# Editing a nanobody against TsaE

A helical leucine, flanked by other nonpolar side chains, marks the site where this nanobody (VHH) is modelled on its target, the tRNA threonylcarbamoyladenosine biosynthesis protein TsaE from Gammaproteobacteria. Every structure here is predicted, and every outcome is a computed judgement of the interface, not a measurement.

Target sequence: MKKYLPSTEATEQFGAALWTLLPEKGVIFLQGDLGMGKTTLVRGFLRASGFKGAVKSPTFTLVEEYTLGERKIFHFDLYRLNDPEELEWIGIRDYFEQNCLCFIEWAERGTGFLPQPELIISLTAEGLGRNIRFNTVSHD

Starting nanobody: QVQLVESGGGLVQAGGSLRLSCAASGFSISEAILAWYRQAPGKEREWVAAIFAILNFTKYADSVKGRFTISRDNAKNTVYLQMNSLKPEDTAVYYCYVDTEDEYWGQGTQVTVSA

Numbering runs sequentially along each chain and follows no antibody scheme. In the starting model, the binder's CDR2 lays F52, I54, L55 and F57 across a hydrophobic surface that includes target L21, L22, P23, L119 and F134. Binder I33 in CDR1 rests against target M1, F14 and L21, and framework W47 meets target T20. Binder K59 and D99 supply polar links.

Edits always refer to the binder. Each variant is made from and compared with the parent sequence, meaning the best design so far.

1. Is F52L/D99N predicted to undermine what the parent sequence does well? Yes, severely. Binder F52 sits among target L21, L22, L119 and F134, while D99 in CDR3 forms a salt bridge with target K3. Leucine offers less surface than the ring, and asparagine lacks the charge. Either loss could matter, but the variant cannot be placed reliably on the target, and the two effects cannot be separated.

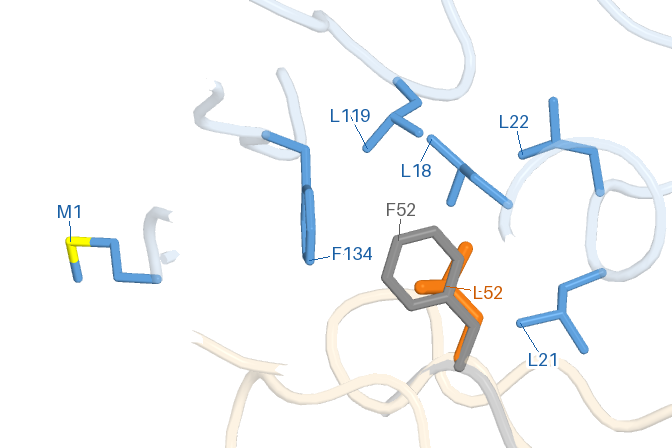
F52L beside target L21, L22, L119 and F134, with the old side chain gray, the new one orange and target residues blue. Each close-up shows one of several predicted models, with close polar atoms joined by dashes; the description keeps to bonds found in a majority of the models.

2. Is the A50V/L55T variant expected to bind more tightly than the parent sequence? No; predicted binding is far weaker. In the parent's CDR2, A50 only grazes target T20 and L21, and L55 leans on target L119. No trustworthy arrangement emerges for the variant. Valine may crowd a tight space, or the short, polar threonine may cover the target leucine poorly.

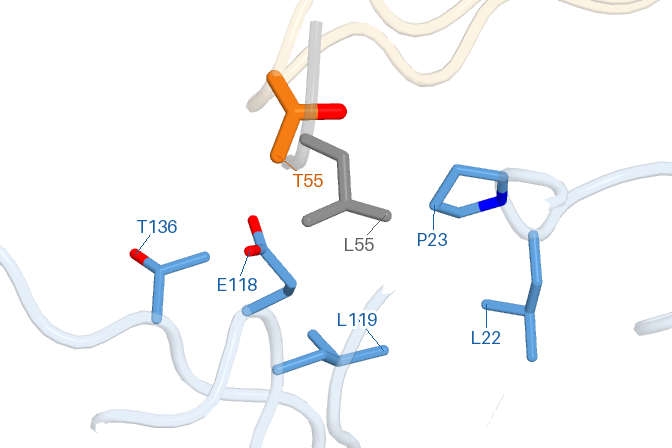
L55T near target P23, E118 and L119, with the variant laid onto the parent's pose.

3. True or false: the I54L variant is predicted to bind less tightly than the parent sequence. True, it does. I54 in CDR2 lies against target F134 and T136, whereas the leucine's contacts are uncertain. The two side chains match in size and are both hydrophobic, so the position of the branch probably matters here.

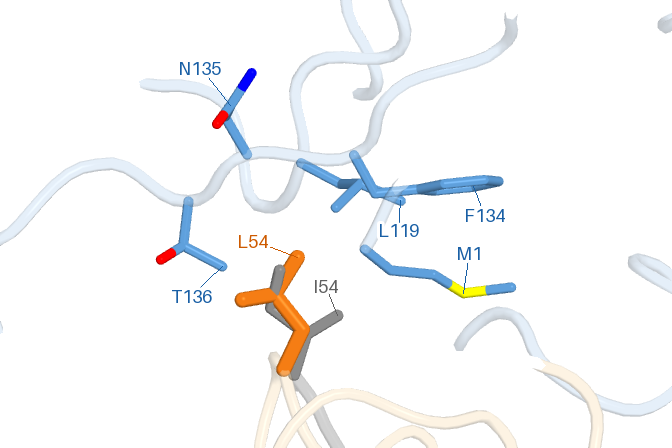
I54L beside target F134, N135 and T136.

4. Does F52H/I54V weaken the parent sequence's modelled hold on the target? Yes, by a large margin. Both original side chains touch target F134, and the variant has no dependable binding geometry. Histidine adds polarity and valine removes a carbon, so the pair may leave this nonpolar patch less well covered.

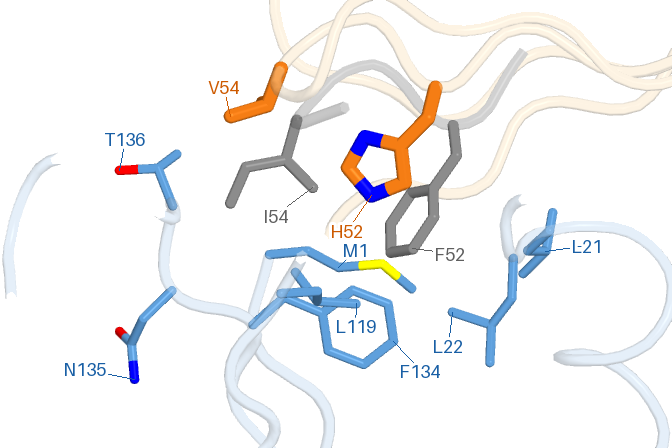
F52H/I54V with target L21, L22, L119, F134 and T136.

5. Does F52H alone give tighter predicted binding than the parent sequence? No; it is far weaker, so this edit needs no partner to do harm. The new contacts cannot be read with confidence. A smaller ring whose nitrogens seek hydrogen bonds is probably a poor match for the target leucines and phenylalanine that surround binder F52.

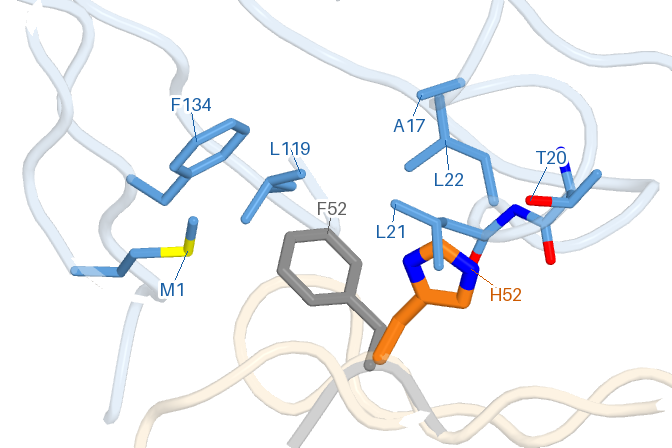
F52H among target L21, L22, L119 and F134, with the variant superimposed on the parent's pose.

6. True or false: the F57Y variant is computed to bind less tightly than the parent sequence. False; binding is roughly equal. Binder F57 touches target L21, L22 and P23. Tyrosine keeps the latter two, and binder L55 picks up a contact with target P23. The hydroxyl seems to shift the packing without net benefit, and the starting design remains the parent sequence.

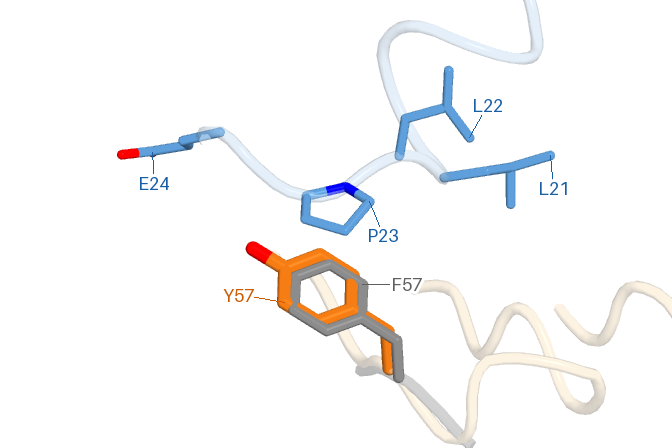
F57Y next to target L21, L22, P23 and E24.

7. Is F52I/L55W expected to undercut the parent sequence's fit? Yes, badly. The edits remove the ring that meets target L21, L22, L119 and F134 and put a much larger one where binder L55 touches target L119. The model finds no convincing placement. Lost packing at 52, crowding at 55 or both could be responsible.

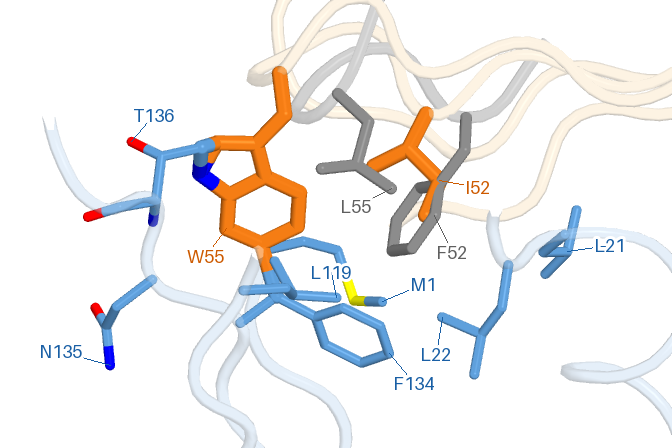
F52I/L55W with target L21, L22, L119 and F134.

8. Is the F57N variant predicted to bind more tightly than the parent sequence? Yes, it is. Asparagine gives up the ring's packing against target L21 and L22, stays against P23 and forms a hydrogen bond to the backbone of L21. Its amide probably donates to an exposed carbonyl where the target helix ends, something phenylalanine cannot do. Binder K59 also gains contact with target L21. F57N is carried forward.

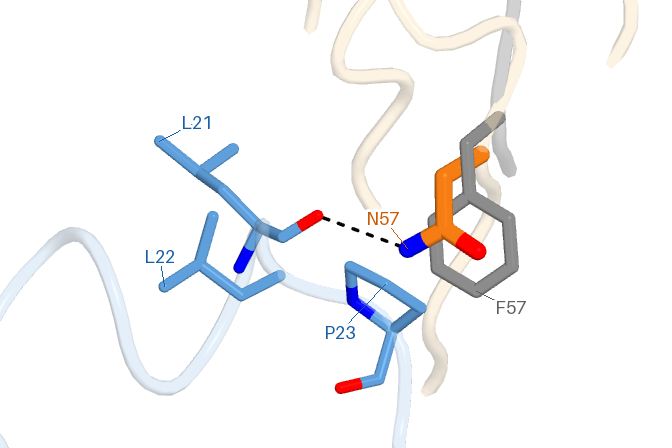
F57N beside target L21, L22 and P23.

9. True or false: the D99K variant is expected to bind less tightly than the parent sequence. True, far less tightly. Binder D99 pairs with target K3, and the edit replaces that negative partner with another positive charge. Although the variant's position is unresolved, repulsion and the missing salt bridge are likely causes, consistent with the earlier variant containing D99N.

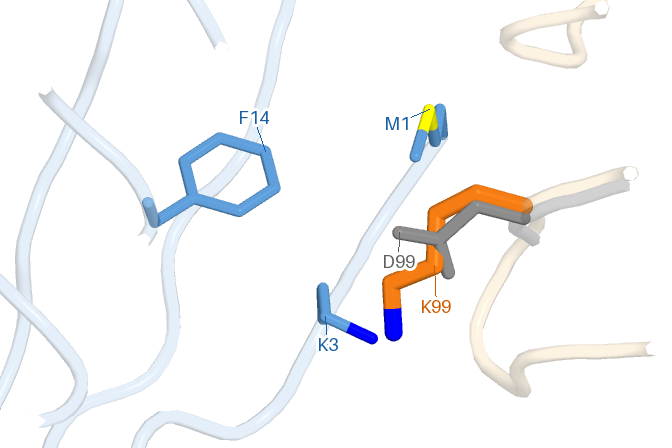
D99K near target M1, K3 and F14, with the variant overlaid on the parent's pose.

10. Does K59F undermine the parent sequence's predicted binding? Yes, greatly. K59 in CDR2 hydrogen-bonds to the backbone of target W19 and L22 and lies along T20 and L21. Phenylalanine removes a positive charge close to target R71, but it cannot make those bonds, and no reliable complex results. The backbone links appear to be worth more than relief from that repulsion.

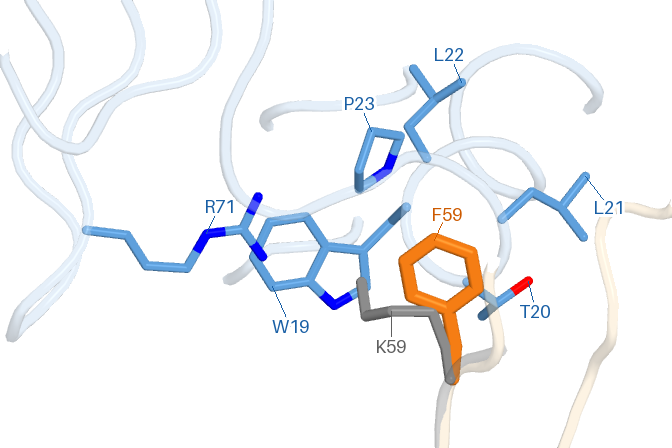
K59F near target W19, T20, L21, L22 and R71, with the variant laid onto the parent's pose.

11. Is the N57D variant computed to bind more tightly than the parent sequence? No; binding is far weaker, and its placement is uncertain. Aspartate has nearly the shape of asparagine but is charged and lacks the amide's hydrogen bond donor. If binder N57 donates to the carbonyl of target L21, this edit would leave two acceptors facing each other.

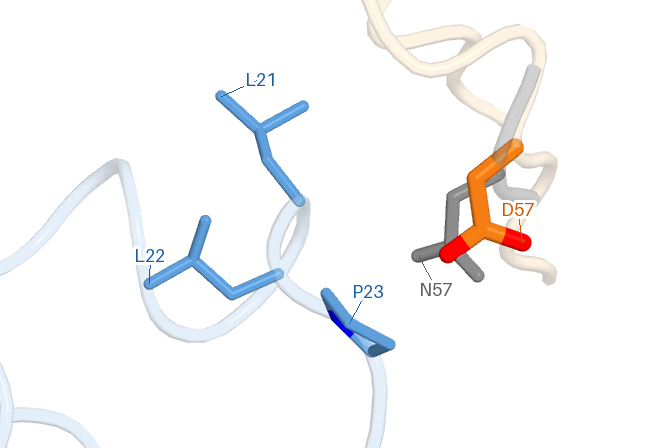
N57D beside target L21, L22 and P23.

12. True or false: the E103D variant has weaker predicted binding than the parent sequence. True, it is weaker. E103 in CDR3 just brushes target K3, and the shorter aspartate makes no lasting contact with the target. Glutamate's reach may add some attraction to that lysine, though so faint a contact is only a partial explanation.

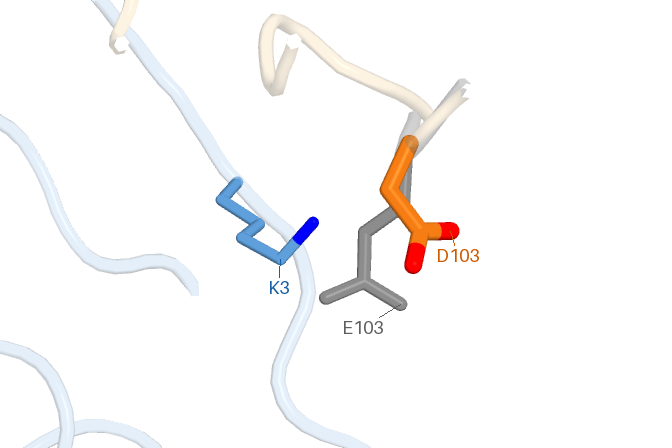
E103D with target K3.

13. Is S28T/N57R predicted to erode what the parent sequence achieves? Yes, sharply. S28 in CDR1 has no consistent target contact, while binder N57 bonds to the backbone of target L21 and touches P23. A long, charged arginine may fit that spot poorly. It is the likelier cause, but the edits come together and the variant's contacts are unresolved.

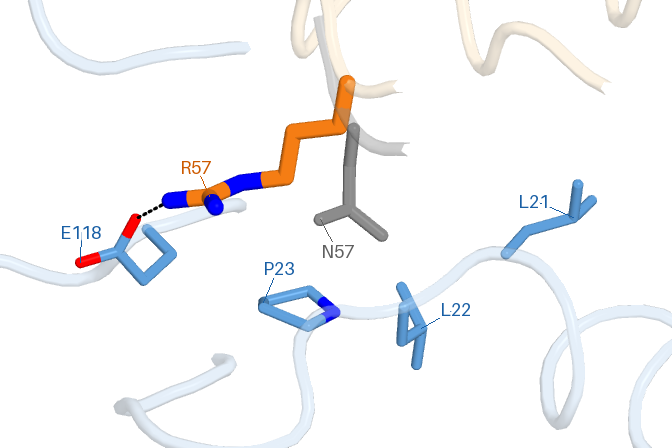
N57R near target L21, L22, P23 and E118.

14. Is the I54L/N56S variant expected to bind more tightly than the parent sequence? No; binding is weaker. Leucine keeps the contact with target F134 and adds T136, while binder position 56 has no steady partner before or after. Binder E31 gains a hydrogen bond to the backbone of target M1, but binder W47 leaves target T20 and binder K59 loses its bond to target W19. As I54L also fares worse alone, it may be shifting the wider interface unfavorably.

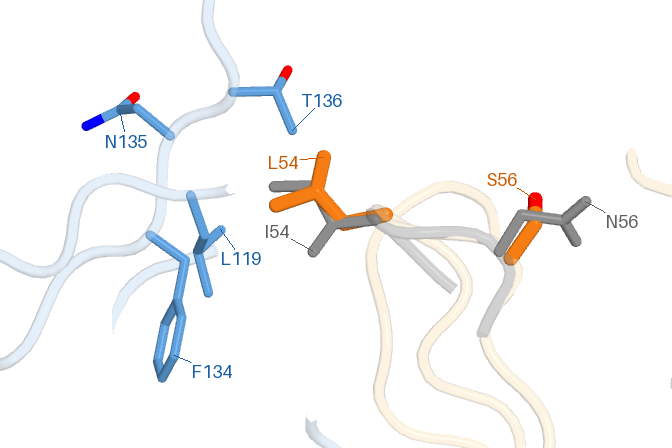
I54L/N56S with target L119, F134, N135 and T136.

15. True or false: the L55I variant is modelled to bind less tightly than the parent sequence. False; it binds more tightly. Both side chains rest on target L119, and binder K59 loses its hydrogen bond to the backbone of target L22, so the contacts do not explain the gain. Branching nearer the backbone may suit the loop's shape. L55I joins F57N in the parent sequence.

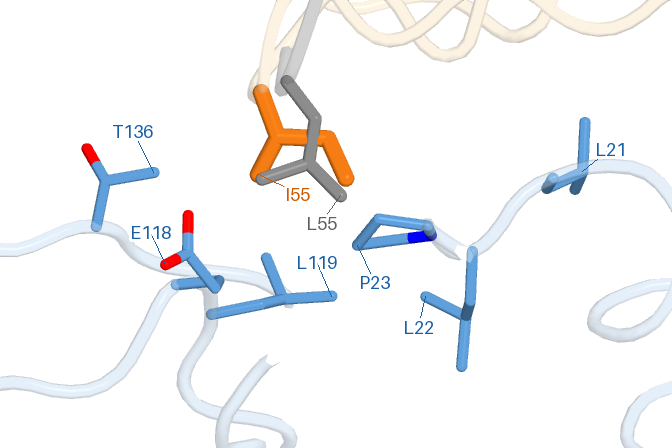
L55I near target L22, P23, E118 and L119.

16. Does A53G/N56D undermine the parent sequence's predicted binding? No, it builds on it. Neither CDR2 position makes steady contact with the target before or after, so the effect is presumably indirect. Glycine permits more backbone angles and aspartate can stabilize turns, either of which might help present the neighboring side chains. Neither edit can be credited alone, and both are carried forward.

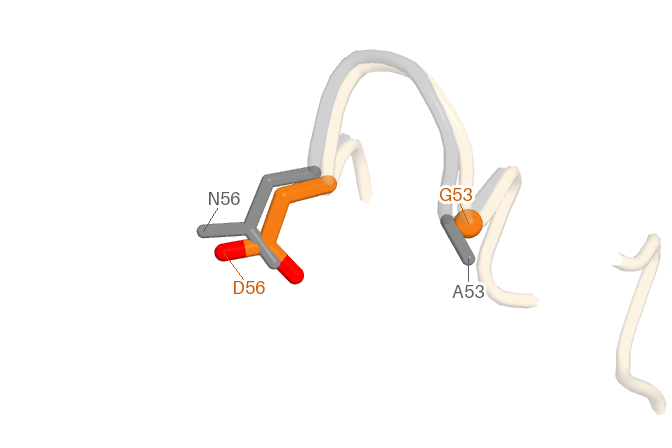
A53G/N56D, with no target residue near enough to be drawn.

17. Is the N57Y variant predicted to bind more tightly than the parent sequence? No; binding is far weaker. Tyrosine lies against target L22 and P23, and binder I55 gains contact with target P23, but the hydrogen bond to the backbone of target L21 disappears. The added packing apparently cannot replace it. This fits the neutral result of F57Y, where there is no such bond to lose.

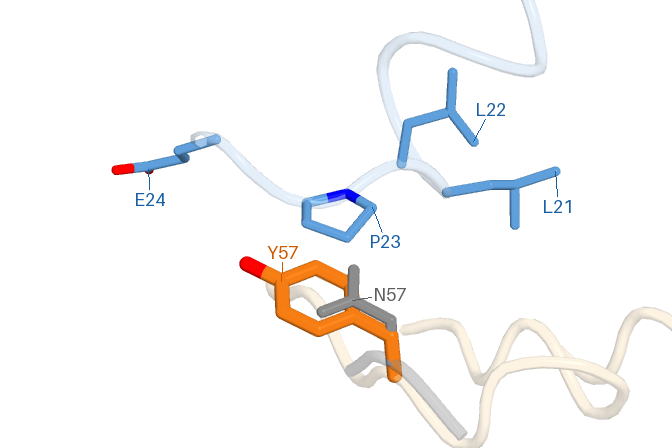
N57Y next to target L21, L22, P23 and E24.

The best design overall is variant 16, which carries A53G/L55I/N56D/F57N. It is predicted to bind far better than the starting nanobody, although confidence in its modelled interface is only moderate.

Final nanobody: QVQLVESGGGLVQAGGSLRLSCAASGFSISEAILAWYRQAPGKEREWVAAIFGIIDNTKYADSVKGRFTISRDNAKNTVYLQMNSLKPEDTAVYYCYVDTEDEYWGQGTQVTVSA

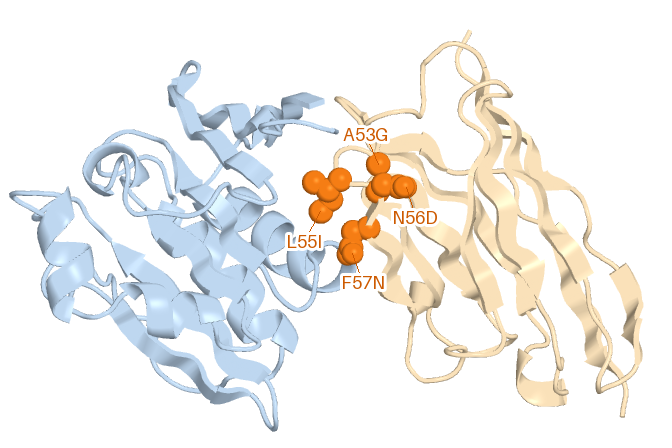
The whole final complex, with the target pale blue, the binder pale orange and side chains that differ from the start shown as orange spheres.

Against this site, the predictions favor a hydrophobic CDR2 center. Binder F52 covers target L21, L22, L119 and F134, with isoleucine preferred over leucine both at 54, against target F134 and N135, and at 55, against target L119. Binder G53 and D56 are favored as a pair without direct contact. Binder I33 and W47 add packing, and E31 bonds to the backbone of target M1, but no variant tests those positions.

Around that center, the predictions favor hydrogen bond donors directed at the target backbone: a short, neutral asparagine at 57 for target L21 and a lysine at 59 for target W19. They also favor acidic CDR3 residues near target K3, chiefly D99, with glutamate preferred to aspartate at 103. The changes they advise against are a polar ring at 52 (and possibly an aliphatic side chain there), an aromatic or charged residue at 57, phenylalanine at 59 and a positive charge at 99.